Design review of a minibinder against a nucleoside-binding protein

Target, a nucleoside-binding protein: MKKALQGATLLMTLIGAGEAAALEWMNNSVGFRYGKEFTNPNNPHYISKRIYSFTHASGYQYGSNYLHLDVLLSDSDDPRKGTDKGSSEVYGVYRHQLFASRVLDTPLGTGLIKDYALTLGFDASRNNNLGSAKKRALVFGPTLKFNTVGVLDLSLLYYKENNHSGIPGAKDPDHTFDDTYLLNLAWMRPFEVGSHAAKFQGFINYTGEKGHDYNYRDTAPETLLRSSLMVAVLPGKNVKPNLYLGVGYEYWHNKFGVDGGRGTRTSAPTLNLEVTF

Starting minibinder: GTIKVTINFDQDDLKVIVSDADGKVLAEKSEKNFKANSTLELEAKLKDGQRIVVEVKNEKTSQGLARAKVEYPKGDEVKGRVDAPMFSLDVSVR

Here is the predicted structure of the unmutated complex.
């Protein structure tokens, strides 16, 4: 926990300092979400989680940056390895888009399509539960940006993962998975409830099978959906800072590429709060 | 030169600030109850090739909503556009 929080703080500081002078726009948030129905493979229990997030999105002359950090605190139904206390996880996501229209210095939009982008990014995560995962993933590929209010992006990305399993008996605990793909749909649809800003936001990730796992078993394609419906407390459009309150939903199928079995499906409603700035 | 700013949403207490590359304010203008897709005009003394920054913000919150960088033209109109997730900003400089 302590080292992970220090790392997250340093990363956010470096990103902020490096980007602020050149930015065309910037949106930050600190968030909280809570749910009681999370699951993990081979765990017979529903897990309660308190999840604290930081999100940064910004645009510059040629593209955009997206950084998302979660600190996930599980209850004792997903215990820290070697204890009966709850575990913790830090999960970071970075995505950069390079906009074709900006690189080519010409509008490219036609009807439904606003622009095209090249996406590059990574995931990094560490968990201290029994699995004690240490994930590193790299993504790269094209993105189609739809012409709509807000954000609607569809990406087809090369996906490469290296990870660690601390599960007792793992045959290949420090494992590089096979090349695969990640199909991502991401959205943020703003609207209004009376005089208050509101938004429906989220993403769907479909990751192809990635070869064999830590025990030489086949992996399966994985689906992750996470979304939220949020309403701002302060009235007005584009008011910063603001406080959003809402509800969310998280769905996994074949979680972590594990083909069926206990805990591989998650269907978890959440209560959500975001402070935007 | 004449600077025209258009944004595509309503904004209470809109403020537009035009600065040079060093951050010196060259012009600013405020408008209460700005209506979407209206144009706000500012005048500023600009030199050929001068780079300016046009910032849009809400007067009450003091936080910037968007920034556009534009280089002032020799004799022709120059346009800039910022596409933020929640809105777009169009700038025209003559």
């Amino acid at each position: 926990m302590k080292k992970a929080l220090q790392g997250a703080t340093l990363l956010m500081t470096l990103i902020g300092a490096g980007e602020a002078a050149a930015l065309e726009w910037m949106n930050n948030s600190v968030g909280f979400r809570y749910g009681k129905e999370f699951t993990n493979p081979n765990n017979p229990h529903y897990i309660s989680k308190r999840i604290y997030s930081f999100t940064h999105a910004s645009g510059y002359q040629y593209g955009s940056n997206y950084l998302h950090l979660d600190v996930l605190l599980s209850d004792s139904d997903d215990p820290r390895k070697g204890t009966d206390k709850g575990s913790s996880e830090v999960y970071g996501v970075y995505r950069h888009q390079l906009f074709a229209s900006r690189v080519l210095d010409t509008p490219l939009g036609t009807g439904l399509i606003k622009d095209y982008a090249l996406t590059l990014g990574f995931d990094a995560s560490r968990n201290n539960n029994l699995g004690s995962a240490k994930k590193r993933a790299l993504v790269f590929g094209p993105t189609l940006k739809f012409n709509t209010v807000g954000v609607l992006d569809l990406s087809l990305l090369y996906y490469k993962e290296n990870n660690h399993s601390g599960i007792p008996g793992a045959k290949d605990p420090d494992h590089t998975f096979d090349d695969t793909y990640l199909l991502n749909l991401a959205w943020m649809r703003p609207f209004e409830v009376g005089s208050h800003a509101a938004k429906f936001q989220g993403f769907i990730n479909y990751t192809g099978e990635k070869g064999h796992d830590y025990n030489y078993r086949d992996t399966a394609p994985e689906t992750l959906l996470r979304s939220s419906l949020m309403v701002a407390v302060l009235p007005g459009k584009n008011v910063k800072p603001n406080l959003y309150l809402g509800v969310g939903y998280e769905y996994w199928h074949n979680k972590f590429g594990v083909d069926g079995g206990r805990g591989t499906r998650t269907s978890a409603p959440t209560l959500n709060l975001e402070v935007t700035f | 030169g004449t600077i025209k700013v258009t944004i595509n949403f309503d904004q209470d207490d809109l403020k537009v600030i035009v600065s040079d590359a060093d951050g010196k304010v060259l012009a600013e203008k405020s408008e209460k109850n700005f209506k979407a897709n209206s144009t706000l005009e500012l005048e500023a003394k600009l030199k050929d090739g001068q780079r300016i920054v046009v910032e849009v913000k809400n007067e009450k919150t003091s936080q910037g909503l968007a920034r556009a960088k534009v280089e002032y033209p020799k004799g022709d109109e120059v346009k800039g556009r910022v596409d933020a997730p929640m809105f777009s900003l169009d700038v025209s400089v003559r």

All structures and effects on binding were predicted by computation, and none was measured.

The first round made two binder mutations, K69→L in strand 6 and A84→L in a loop. K69 had grazed target A21 and A22, while A84 rested against target W25. The binder bearing both was predicted to engage the target far less tightly than the starting design, which remained the incumbent. It could not be placed reliably on the target. Leucine may have been too bulky beside W25, but neither mutation was tested alone.

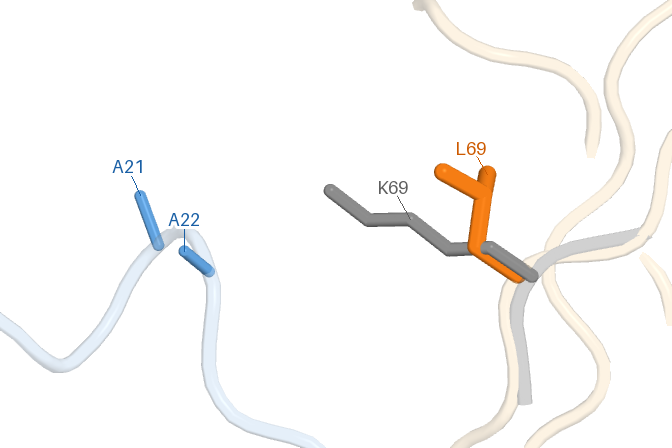
K69→L laid onto the earlier pose near target A21 and A22, with the old side chain gray, the new one orange and target residues blue. Throughout, dashed lines are the polar contacts of just the one model drawn; the discussion ignores those that don't recur across predictions.

Round 2 tried L65→Q in strand 6, where the leucine lightly touched target E24, W25, N238 and K240. This binder was expected to bind less avidly than the incumbent and was dropped. It adopted a different pose, with Q65 against target W25, suggesting that the nonpolar leucine had helped position the strand.

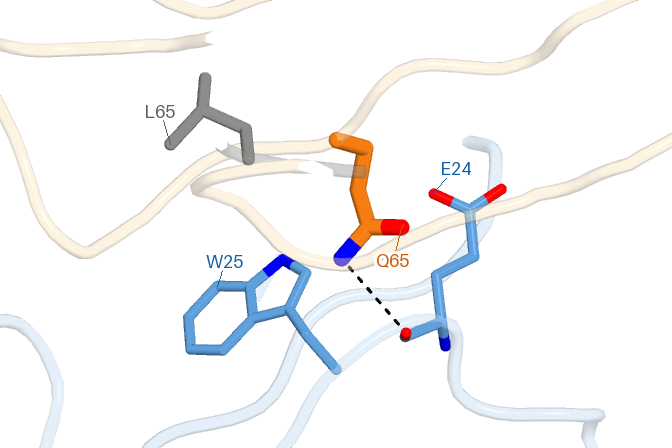
L65→Q near target E24 and W25, with the old binder laid onto the new pose.

Round 3 made R67→T in strand 6, where the binder's backbone hydrogen-bonded to that of target E24. Predicted engagement waned sharply, and the variant, which had no dependable pose, was discarded. Threonine can form the same backbone bond, so that contact did not explain the loss. Arginine's positive charge may have mattered near the acidic E24.

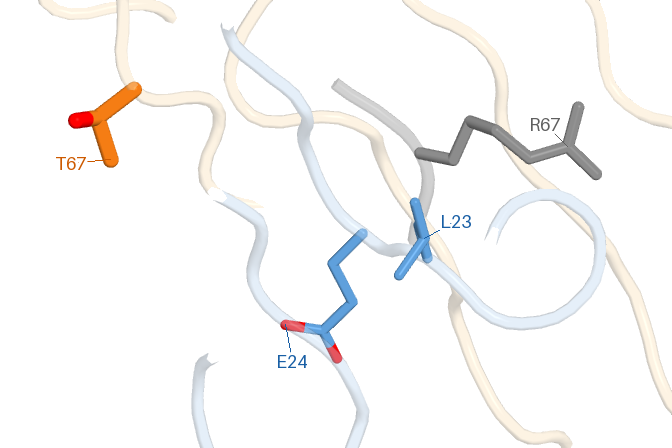
R67→T laid onto the earlier pose beside target L23 and E24.

Round 4 paired the loop mutations P85→R and M86→I. P85 had lain against target W25 and V151 and shared a backbone hydrogen bond with G150, while M86 contacted target M188 and P190. The double mutant was modelled as engaging far less tightly than the incumbent and was not kept. No clear pose emerged. A long cationic side chain at 85 or a branched one at 86 could have disturbed the loop's fit.

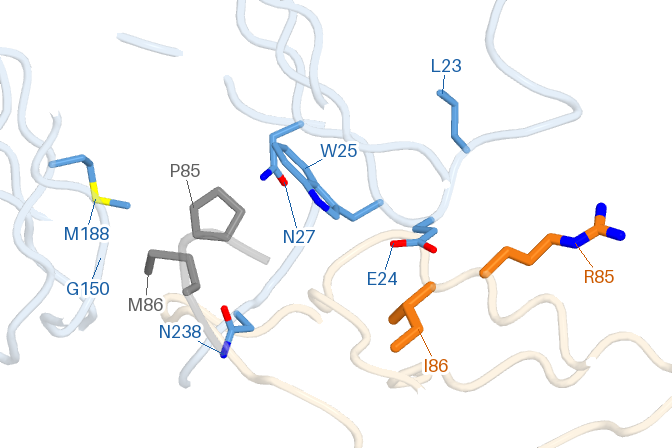
P85→R and M86→I laid onto the earlier pose near target W25, N27, G150 and M188.

Round 5 combined F9→M, in a loop touching target N238, with Q63→T, at a strand 6 position touching target K240 and F277. This binder was expected to bind more avidly and became the incumbent. M9 lay against target K237, and T63 retained only K240. Binder N58 gained a hydrogen bond to the backbone of target K237, and binder T61 reached target V239. A closer fit to this target loop probably helped, though neither mutation could be credited separately.

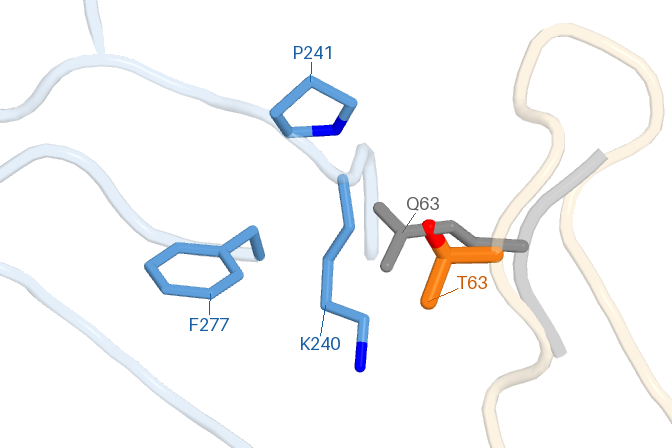
Q63→T beside target K240, P241 and F277.

Round 6 introduced D10→E, R67→M and F87→Q. Loop residue D10 had rested on target K237, R67 made its backbone bond with target E24, and loop residue F87 skimmed target N238. Computed engagement fell steeply, and the incumbent stood. The variant had no trustworthy placement. Losing R67 was a plausible cause, given round 3, but the other mutations may have contributed.

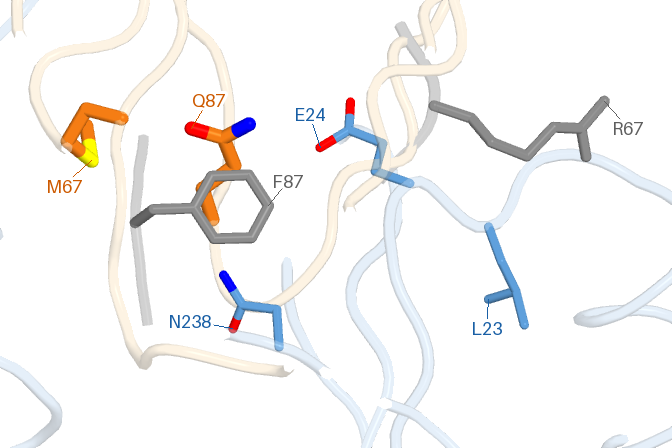
R67→M and F87→Q laid onto the earlier pose near target L23, E24 and N238.

Round 7 tested L65→S, with the leucine now seated against target N238 and K240. The binder bearing serine was predicted to engage far less tightly than the incumbent and was set aside. Its position on the target was unresolved. Both polar replacements had now lost ground, suggesting a need for nonpolar bulk, perhaps against the hydrocarbon stem of K240.

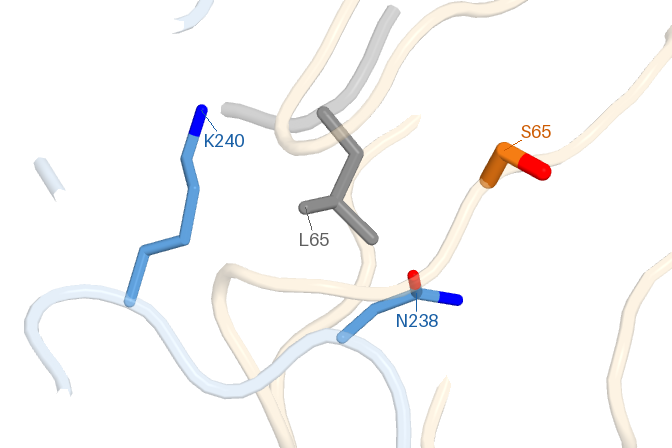
L65→S laid onto the earlier pose beside target N238 and K240.

Round 8 made D83→L in strand 7, at a residue whose backbone hydrogen-bonded to target W25. This binder was expected to bind far less avidly than the incumbent and was rejected. Without a reliable pose the reason stayed uncertain, but the site may have needed aspartate's charge or small size.

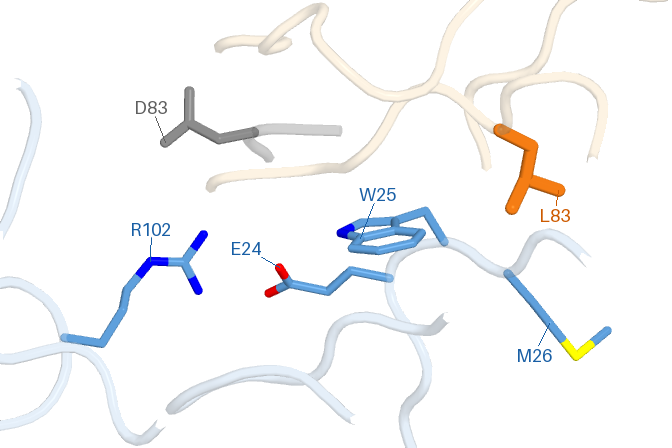
D83→L laid onto the earlier pose near target E24, W25, M26 and R102.

Round 9 tried S62→N in strand 6, where serine only brushed target K240. Modelled engagement waned, so serine stayed. N62 found no lasting contact, and the pose shifted. Binder N8 gained hydrogen bonds to target G150, but binder Q11, T61 and D83 lost interactions with target K237, K240 and W25, respectively. The shift apparently cost more than it returned.

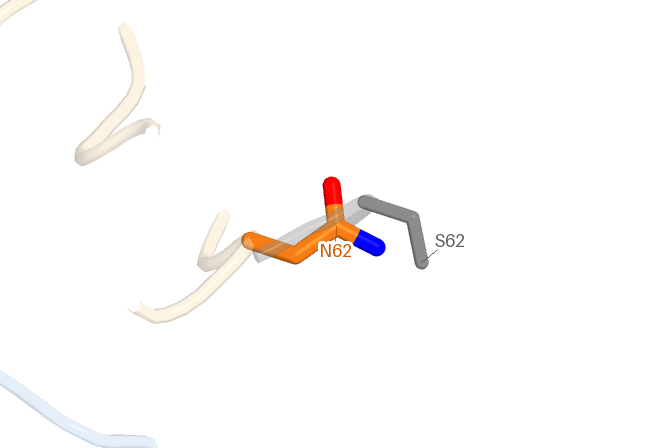
S62→N with the old binder laid onto the new pose and no target residue near enough to draw.

Round 10 brought together D10→S, the reversion T63→Q and P73→K. D10 had touched target K237 and T63 target K240, while loop residue P73 had no consistent partner. The triple mutant was predicted to engage more tightly and became the incumbent. S10 and Q63 kept those same partners, and K73 acquired none. Nearby, binder M9 reached target V239, binder Q11 moved its hydrogen bond from the backbone of K237 to that of V239, and binder D12 paired backbones with K237. Binder N58 and T61 lost their round 5 gains. The benefit may have come from this rearrangement, with no single mutation shown to be responsible.

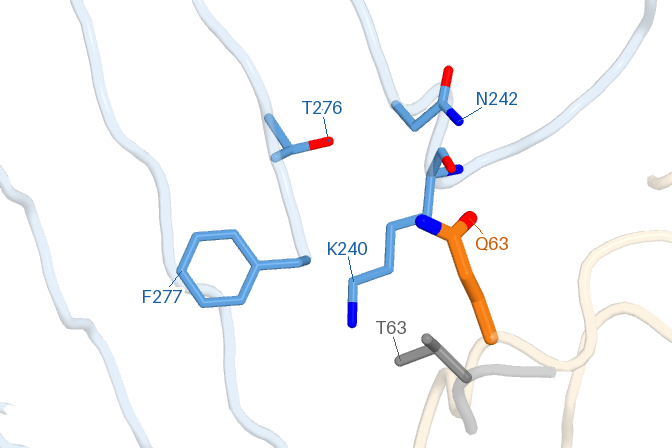
T63→Q beside target K240, N242, T276 and F277.

Round 11 made M9→R, D12→K and L65→F. M9 had contacted target P190 and V239, D12 touched target G236 and hydrogen-bonded to K237, and L65 lay against target V239 and K240. This binder was expected to bind less avidly than the incumbent and was dropped. All three new residues made only glancing contacts, binder G64 lost a hydrogen bond to target K240, and binder M86 left target P190. Added positive charge probably suited the lysine-rich target loop poorly, although phenylalanine's bulk could also have been responsible.

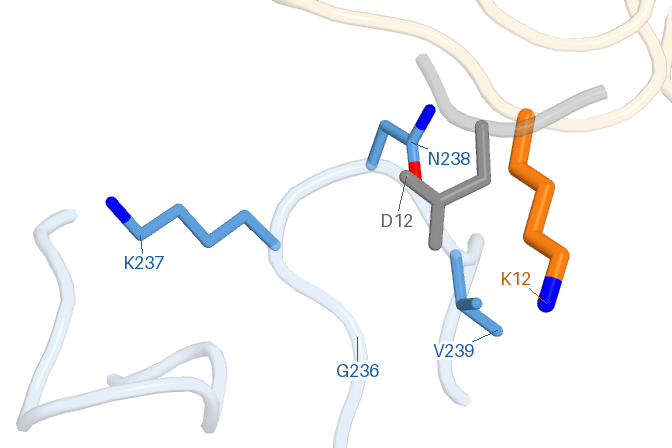
D12→K beside target G236, K237, N238 and V239.

Round 12 paired A68→I, at a strand 6 position with no regular target contact, with M86→E, whose methionine lay on target M188 and P190. Predicted engagement persisted about unchanged, and the incumbent was retained. In a shifted pose, I68 grazed target E24, and E86 only skimmed target M188, P190 and N238. New contacts, including a hydrogen bond from binder S10 to target K237, may have offset the looser nonpolar packing.

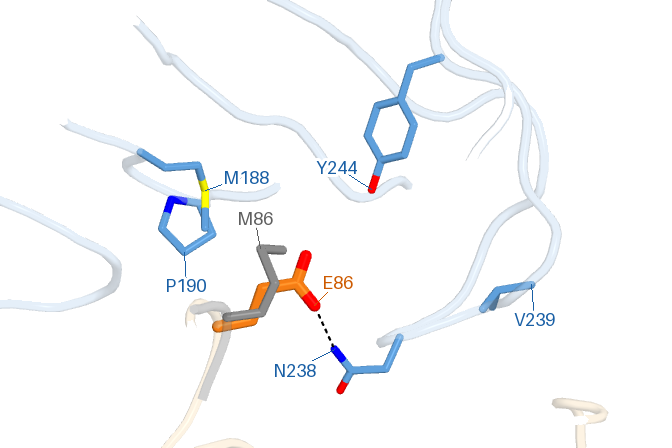
M86→E near target M188, P190, N238, V239 and Y244.

Round 13 tested G80→K in strand 7, where glycine had no stable partner. The binder bearing lysine was predicted to engage about as tightly as the incumbent and was not adopted. K80 formed a salt bridge with target E24 but also approached the positive target R102, so attraction and repulsion may have cancelled. Contacts elsewhere were both gained and lost.

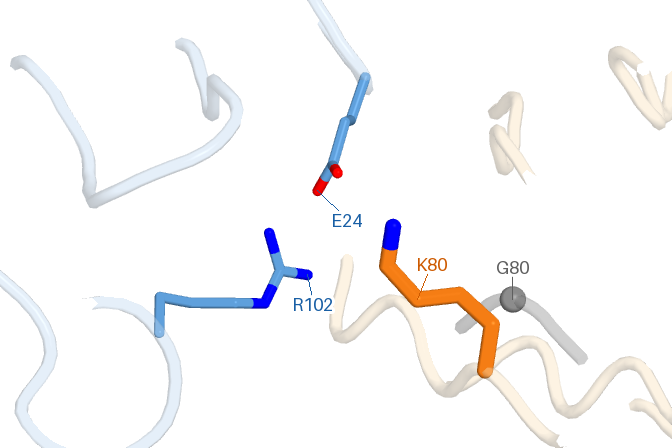
G80→K near target E24 and R102.

Round 14 made P85→E, at a loop position then resting on target W25. This binder was expected to bind more avidly and became the incumbent. E85 lay against target W25 and V151 and hydrogen-bonded to N27. Binder D83 gained a salt bridge with target K114 and binder R67 settled against target E24, although binder M9 and D12 gave up some contact. Glutamate probably suited the site because its stem preserved nonpolar packing while its tip reached a polar partner.

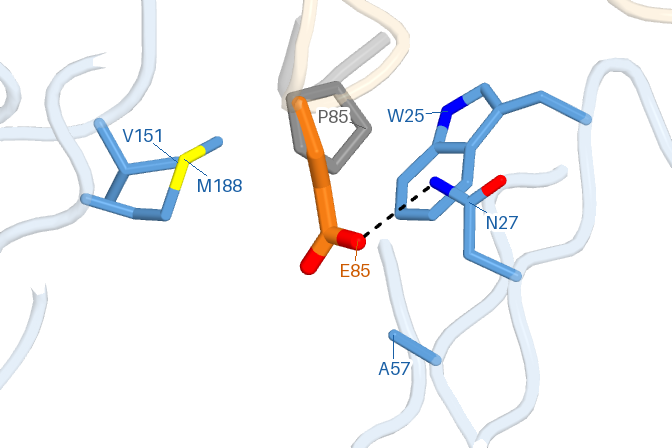
P85→E beside target W25, N27, A57, V151 and M188.

Round 15 combined Q11→A, D83→E and F87→V. Loop residue Q11 had brushed target K237 and V239, D83 bonded to target W25 and K114, and F87 rested on target V239. Computed engagement dropped sharply, and the mutations were discarded. No credible pose was found. Glutamate kept the charge at 83, but its extra length may have spoiled the geometry, and trimming the other two side chains may also have hurt.

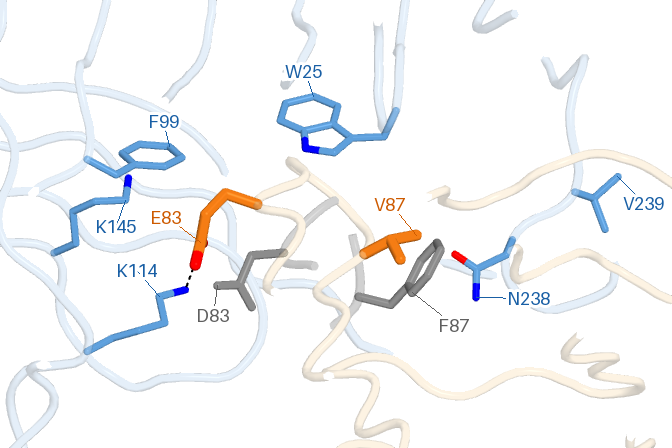
D83→E and F87→V laid onto the earlier pose near target W25, K114, N238 and V239.

Round 16 tried R81→K in strand 7, where the binder's backbone hydrogen-bonded to target R102. The binder bearing lysine was predicted to engage far less tightly than the incumbent, so arginine stayed. That bond survived, but the pose shifted, binder D83 lost its packing against target K114, and binder A84 and E85 lost hydrogen bonds to target N27. Arginine's shape, beyond its charge, seemed to keep this segment aligned.

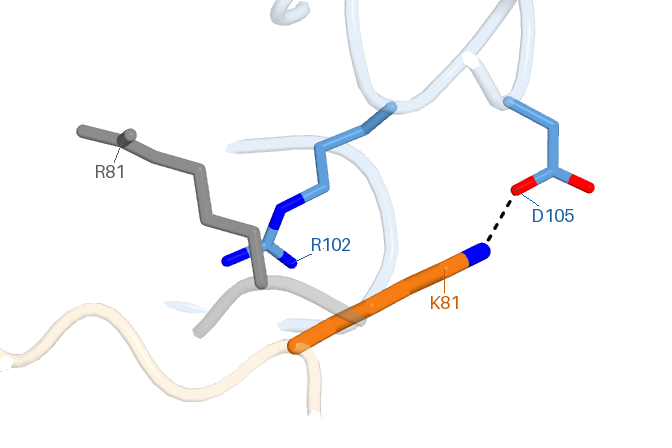
R81→K near target R102 and D105, with the old binder laid onto the new pose.

The best design overall came from round 14 and differed from the start by F9→M, D10→S, P73→K and P85→E. It was predicted to bind far better than the starting design, with a confidently modelled interface.

Final sequence: GTIKVTINMSQDDLKVIVSDADGKVLAEKSEKNFKANSTLELEAKLKDGQRIVVEVKNEKTSQGLARAKVEYKKGDEVKGRVDAEMFSLDVSVR

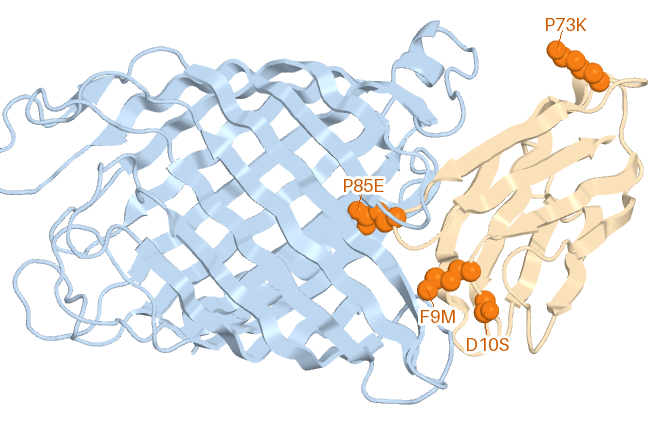
The final complex, with the target pale blue, the binder pale orange and side chains that differ from the start as orange spheres.

The predictions favored a binder that held two main target regions. Around target E24, W25 and N27, with R102 and K114 alongside, they favored backbone hydrogen bonds supported by arginines at binder positions 67 and 81, aspartate at 83 and glutamate at 85, with small nonpolar residues retained at 82 and 84. Along the target loop from K237 to P241 and nearby M188 and P190, they favored leucine at binder position 65. Nonpolar binder residues M9, M86 and F87 and polar S10, D12, N58, T61 and Q63 completed that surface, though their individual roles were not isolated and M86 appeared replaceable.

The predictions argued against polar residues at binder position 65, asparagine at 62, leucine at 83 and replacing either arginine, even with lysine at 81. Less certainly, because the evidence came from combined mutations, they also disfavored positive charge at 9, 12 or 85 and a larger side chain at 83 or 84.